# Mutating an antibody Fv against an EexN family lipoprotein

The target was an EexN family lipoprotein from Enterobacteriaceae: MRNSKIVFLFSMVFLVAGCKEETKSVDWWTNHPKEAVDKYKECKKSGSDSENCKNVKRAGLIISDTYPPMNEIYKQEAKELDKKLGTIK

The starting binder was this Fv: VH: EVQLVQSGAEVKKPGESLKISCKGSGYLISLATIGWVRQMPGKGLEWMGMINLFYSETYYSEKFKVQVTISADKSISTAYLQWSSLKASDTAMYYCAREKFFKIGVYAYWGQGTLVTVSS VL: DIVMTQTPLSLSVTPGQPASISCRSSQSVLNPQGKNMLHWYLQKPGQSPQLLIYEASNRASGVPDRFSGSGSGTDFTLKISRVEAEDVGVYYCMQGLNFVYTFGQGTKVEIK

Here is the predicted structure of the unmutated complex.
Amino acid sequence: MRNSKIVFLFSMVFLVAGCKEETKSVDWWTNHPKEAVDKYKECKKSGSDSENCKNVKRAGLIISDTYPPMNEIYKQEAKELDKKLGTIK
Amino acid sequence: EVQLVQSGAEVKKPGESLKISCKGSGYLISLATIGWVRQMPGKGLEWMGMINLFYSETYYSEKFKVQVTISADKSISTAYLQWSSLKASDTAMYYCAREKFFKIGVYAYWGQGTLVTVSS
Amino acid sequence: DIVMTQTPLSLSVTPGQPASISCRSSQSVLNPQGKNMLHWYLQKPGQSPQLLIYEASNRASGVPDRFSGSGSGTDFTLKISRVEAEDVGVYYCMQGLNFVYTFGQGTKVEIK
């Protein structure tokens, strides 16, 4: 079982190597805010649920406090959704 | 402005199910993270968990993750706290809280509380 | 989960005198952005909690300047320079690091 999980994880990495992109941690994206913005926009456009896209969304929330480009993206998206749902006064 | 309005007090018996609500309103509610906090009679605050309305993702205290379910209905900006089978020890005040804008982990807005009483 | 320990658990103060509450975490609460994710709340009798101090030292909107917070890493202090009758209640520290949070036990502040 332990060996099967290791082989499966390794095989999954090789099978999805066609993506060509290594998975970066939430901490990595948090420390690379420009790259995080670019990746977030890519993930939003593609609708991807990749680990990188999950991680960069988390990082985006963290860095939006101190990094204006991400802050503005989230403000705009939230305003649009609030307006669509009728929750803005 | 920013408001969190919780459902009313509940009186229940052991073994019954319960779902209480926290409806949020105000600026950027769709980005909000709503937390749940328990306060047993005469005791301190205990963080139970939270849900991010934007991503619909939940986070739990280890203590509470098998005891309750946290969920949301984004279309009405409402978070829920739910028990499948209440115990007398679930008698407490339950608060919901919302984070300060873009300050993860900082609860700046609080609901009025929902008193849940579980007794035979 | 990170354990938060407050001292003292109870404090009786003469009006106009200072008060000091300590909060210690079992692990550093410093995040990768250099912020101490340590926050202070006051729960007045019969009320919901309210935010006093966030990120160790920033006063929340509307909080009087007699409240101040300090500390770093694992060791934090809330000070009230001159306690007033309206300051009665239970004070809680909370760590807000990494999406799983923890409150301290609370410090009850009463007027002598």

The site was largely helical. VH CDR-H1 lay against target Y74 and the stretch from A78 to D82, while CDR-H2 met target K57, R58, L61, Y74 and E77. CDR-H3 reached from target L61 and I62 past D65 to K75, with VL alongside at target I62 and D65.

Binder residues are marked VH or VL and numbered sequentially along each chain; all others belong to the target. Every structure and binding outcome here was computed, and none was measured.

## Trial 1: VH Y55N

The prediction was that VH Y55N weakened binding relative to the start. The tyrosine had rested against target K57 and L61 and hydrogen-bonded to Y74. Asparagine could not be placed reliably, so its contacts were uncertain, but losing the large ring probably cost packing. Tyrosine stayed.

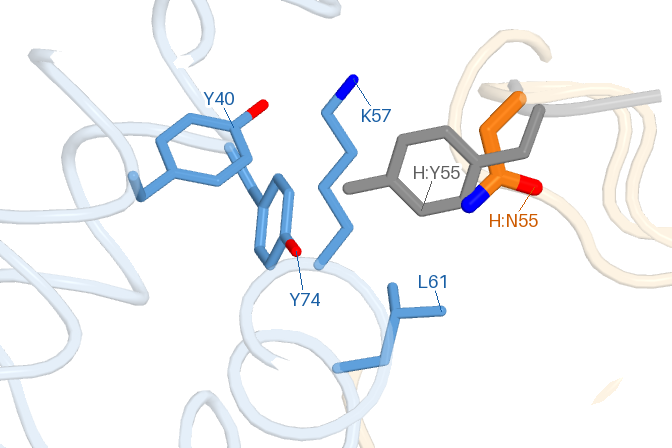
VH Y55N, with the old side chain in gray, the new one in orange, and target Y40, K57, L61 and Y74 in blue. In every panel, a dashed line is a polar contact in that particular model; the description keeps to bonds found in a majority of the models.

## Trial 2: VH I29L

Predicted binding after VH I29L was on par with that of the start. Isoleucine had made a backbone hydrogen bond to target D82, which leucine only grazed. Meanwhile, VL Q33 met target I63 and VL K35 formed a salt bridge with D65, perhaps compensating. The mutation was not kept.

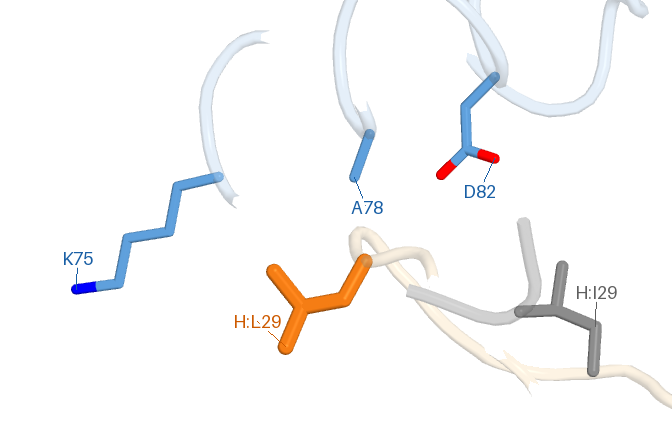
VH I29L near target K75, A78 and D82, with the old binder overlaid on the new pose.

## Trial 3: VH F54K, VH Y55F and VL E55N

The form carrying VH F54K, VH Y55F and VL E55N was modelled to grip the target far more tightly than the start. VH K54 replaced packing against target E77 with a salt bridge and also touched Y74. VH F55 gave up the hydrogen bond to target Y74 but nestled among Y40, K57, L61 and Y74.

VL E55 had held a negative charge near target D65. Asparagine made no lasting contact but plausibly relieved that repulsion, and VL K35 now paired with D65. The trial could not assign credit among the mutations, and all three went forward.

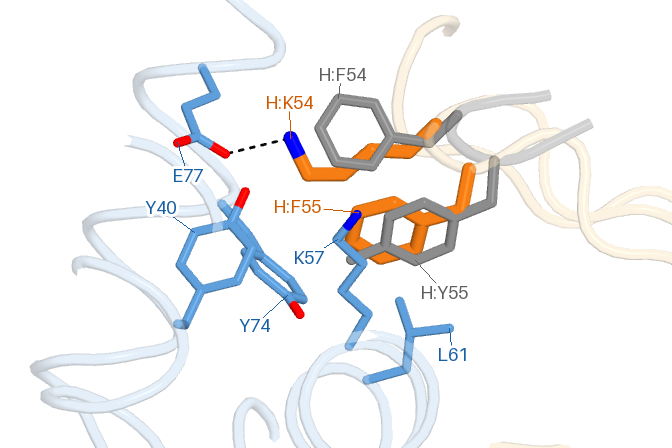
VH Y55F and VH F54K with target Y40, K57, L61, Y74 and E77.

## Trial 4: VH L28Q

Judged against the best design so far, the VH L28Q variant's predicted hold was looser. Leucine had lain across target K75, A78 and K79, whereas glutamine only brushed K75, A78 and D82. Neighboring VH Y27 also lost target K79. Alanine and the hydrocarbon stems of lysines offer a greasy surface, which probably suited leucine better despite some new contacts nearby. Leucine was retained.

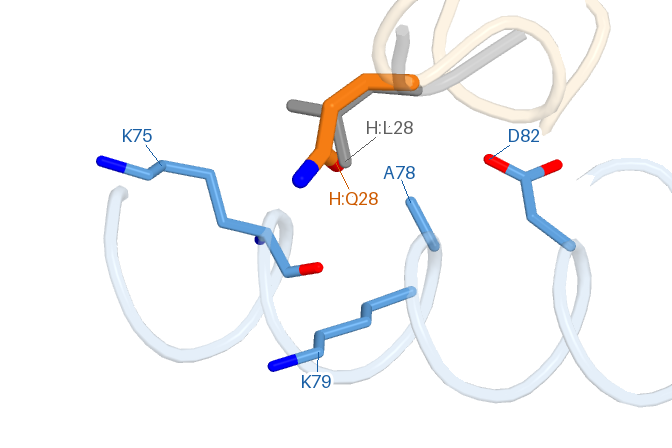
VH L28Q beside target K75, A78, K79 and D82.

## Trial 5: VH E57W

VH E57W was predicted to be a wash. Glutamate's salt bridge with target R58 gave way to tryptophan packing against K57, R58 and L61. The added surface may have roughly repaid the lost charge pair, and glutamate stayed.

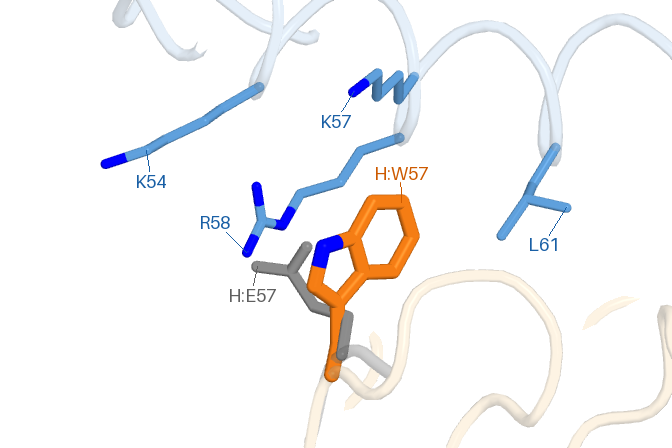
VH E57W with target K54, K57, R58 and L61.

## Trial 6: VL Q33L

The computed result was that VL Q33L strengthened binding. Glutamine had touched target T30 and hydrogen-bonded to T66; leucine kept T30 and exchanged that bond for packing against I63. A threonine methyl group and an isoleucine plausibly made better company for a nonpolar side chain. VL P32 also reached target D27, VH F101 reached K75, and VH I104 reached L61. This became the best design so far.

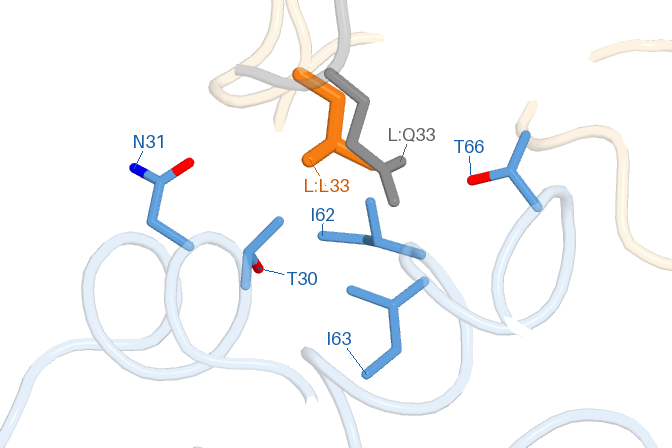
VL Q33L among target T30, N31, I62, I63 and T66.

## Trial 7: VL K35Q

Modelled binding after VL K35Q was level with that of the best design so far. The salt bridge to target D65 became a hydrogen bond. A neutral donor apparently sufficed, perhaps because VH K103 still supplied a positive partner. Lysine was left in place.

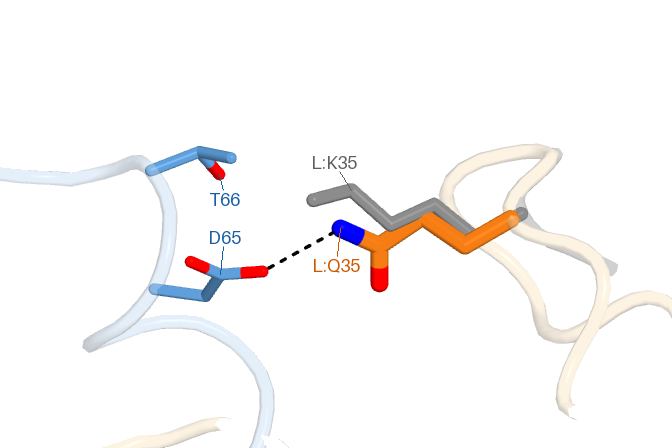
VL K35Q near target D65 and T66.

## Trial 8: VH L31R

The VH L31R form was predicted to grip the target less tightly. Leucine had leaned on target Y74, while arginine lay against K75 and A78, and VH L28 and VH F101 lost packing nearby. Leaving the aromatic ring and bringing a positive charge toward a lysine may both have hurt. The mutation was dropped.

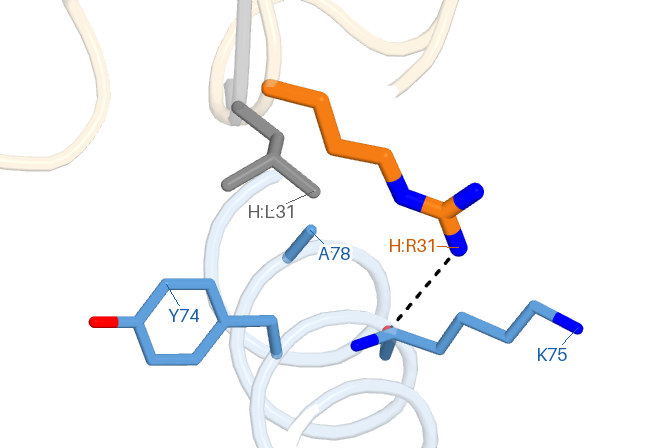
VH L31R with target Y74, K75 and A78.

## Trial 9: VH K103R

Against the best design so far, the VH K103R variant's computed hold was neither firmer nor looser. Both side chains packed against target D65 and formed a salt bridge with it, suggesting that either cation served. Neighboring CDR-H3 residues lost some packing without an evident cost. Lysine stayed.

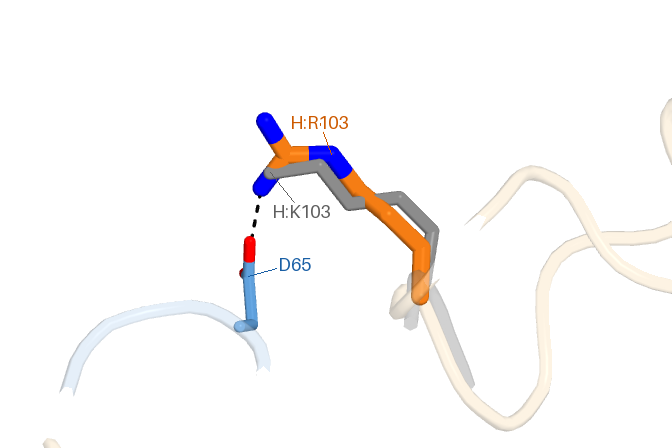
VH K103R beside target D65.

## Trial 10: VH E57I

VH E57I came out as a likely wash in the prediction. Isoleucine rested against target R58 in place of the salt bridge, and contact with target L61 passed from VH F55 to VH N52. As with tryptophan, packing seemed able to substitute for the charge pair. The mutation was not adopted.

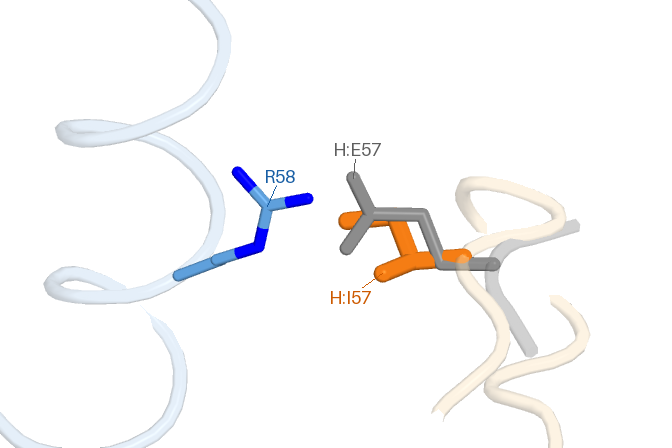
VH E57I beside target R58.

## Trial 11: VH K54F

VH K54F, a return to the starting residue, was predicted to strengthen binding. Lysine had touched target Y74 and paired with E77; phenylalanine spread across Y74, E77 and A78. Covering this helical surface was apparently worth more than the salt bridge. That suggested the gain in trial 3 had come from one or both of the other mutations, although the background had since changed. Phenylalanine went forward.

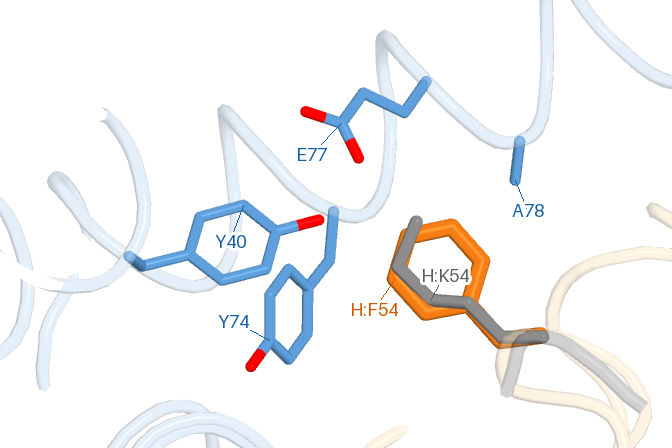
VH K54F with target Y40, Y74, E77 and A78.

## Trial 12: VH L28K, VH F55Q and VL F99Q

Predicted binding after VH L28K, VH F55Q and VL F99Q was far worse than that of the best design so far. VH L28 had packed against target K79 and D82, but lysine merely skimmed D82. VH Q55 kept target K57 and L61, trading ring contacts with Y40 and Y74 for hydrogen bonds to Y74 and the K57 backbone. VL Q99 retained target R58 but lost L61 and I62.

The backbone hydrogen bonds from VH I29 and VH S30 to target D82 also vanished. New polar contacts apparently could not cover these losses, though no single mutation could be blamed. None was kept.

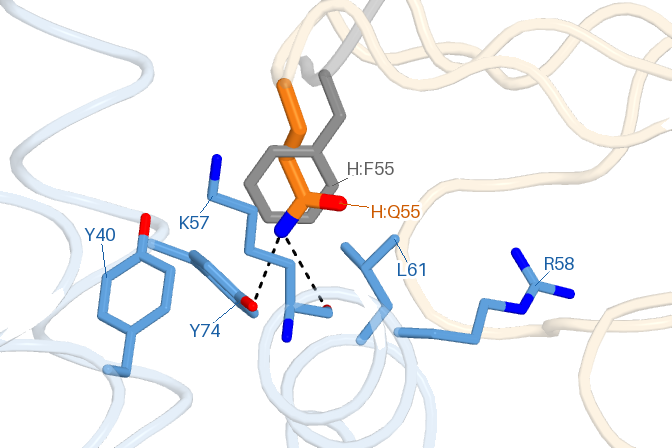
VH F55Q among target Y40, K57, R58, L61 and Y74.

## Trial 13: VH I104W

The VH I104W form was modelled to grip far less tightly. Isoleucine had sat against target I62. Tryptophan instead packed against L61 and hydrogen-bonded to its backbone, while VL F99 lost its own contact with L61. The bulky indole may have disrupted a snug patch shared by both chains, so isoleucine stayed.

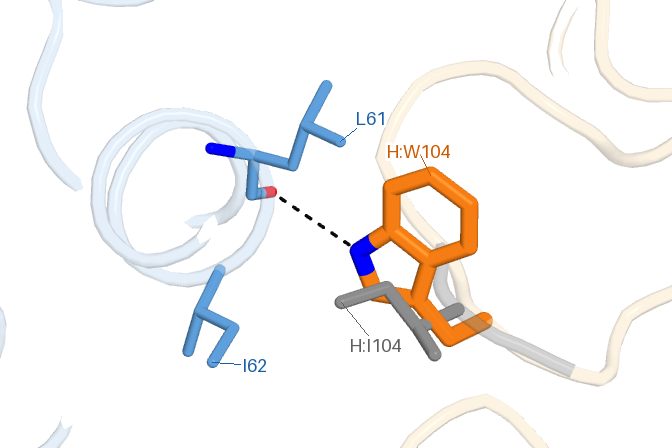
VH I104W with target L61 and I62.

## Trial 14: VH S30D, VH F54L and VH F55Y

With VH S30D, VH F54L and VH F55Y, the predicted hold was far looser than that of the best design so far. Serine had hydrogen-bonded to target D82 through both backbone and side chain. Aspartate kept contact with L81 but lost A78 and those bonds, placing a like charge beside D82. VH I29 lost its bond to D82 as well.

VH L54 retained only target Y74, giving up E77 and A78. VH Y55 added hydrogen bonds to target Y40 and Y74 but no longer packed against Y40. Repulsion at D82 was a plausible contributor, though the trial did not isolate it. All three were discarded.

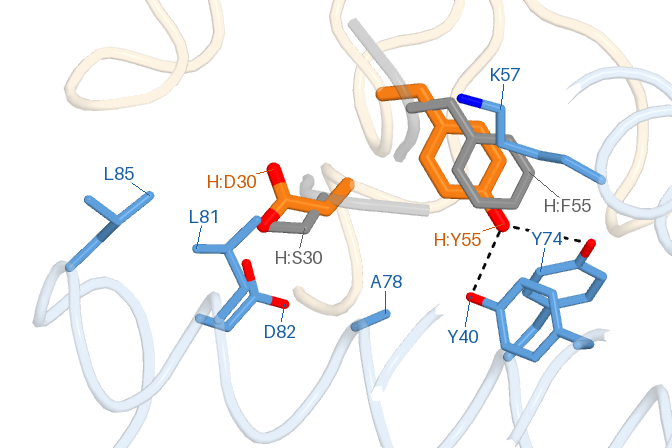
VH F55Y and VH S30D with target Y40, K57, Y74, A78, L81, D82 and L85.

## Trial 15: VH Y59D

VH Y59D was computed to be roughly a wash. Tyrosine's packing and hydrogen bond with target R58 became a salt bridge, while VH E57 lost its own bridge to that arginine. One acid seemed simply to take over from another, and tyrosine stayed.

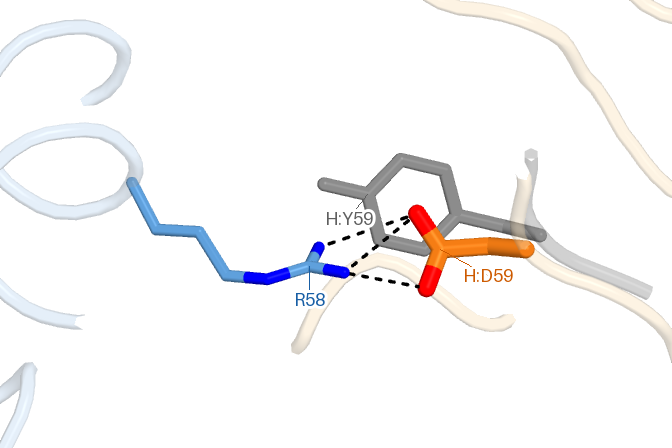
VH Y59D beside target R58.

## The resulting design: VH Y55F, VL Q33L and VL E55N

The best design overall came from trial 11 and was predicted to bind far better than the start: VH: EVQLVQSGAEVKKPGESLKISCKGSGYLISLATIGWVRQMPGKGLEWMGMINLFFSETYYSEKFKVQVTISADKSISTAYLQWSSLKASDTAMYYCAREKFFKIGVYAYWGQGTLVTVSS VL: DIVMTQTPLSLSVTPGQPASISCRSSQSVLNPLGKNMLHWYLQKPGQSPQLLIYNASNRASGVPDRFSGSGSGTDFTLKISRVEAEDVGVYYCMQGLNFVYTFGQGTKVEIK

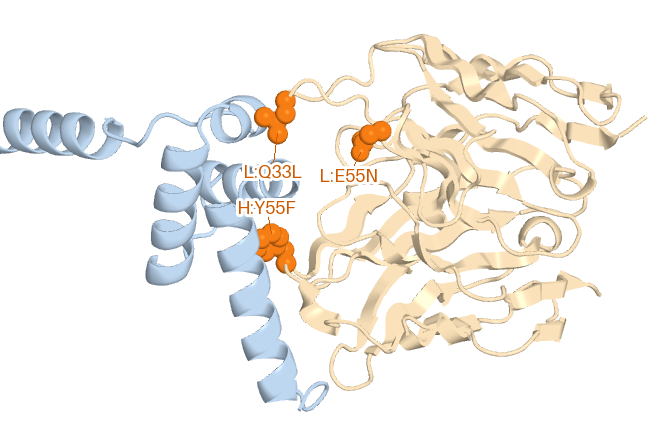
The final complex, with the target in pale blue, the binder in pale orange, and side chains differing from the start as orange spheres.

## What this target wants from a binder

The predictions favored nonpolar coverage of the helices: phenylalanines at VH 54 and VH 55 around target Y74, leucines at VH 28 and VH 31 along Y74 to D82, and leucine at VL 33 against T30 and I63. Near target L61 and I62, the preferred design paired compact VH I104 with aromatic VL F99. VH F102 also packed broadly but was never varied.

Around the target's acids, the favored arrangement had VH I29 and VH S30 hydrogen-bonding to D82, while D65 had a cation at VH 103, a donor at VL 35 and a neutral residue at VL 55. VH 57 and VH 59, facing target R58, tolerated different chemistry.

The predictions argued against asparagine at VH 55, polar or charged replacements for the CDR-H1 leucines, and tryptophan at VH 104. Evidence from combined mutations, which was less direct, also discouraged acids beside target D65 or D82 and glutamines in place of the rings at VH 55 and VL 99.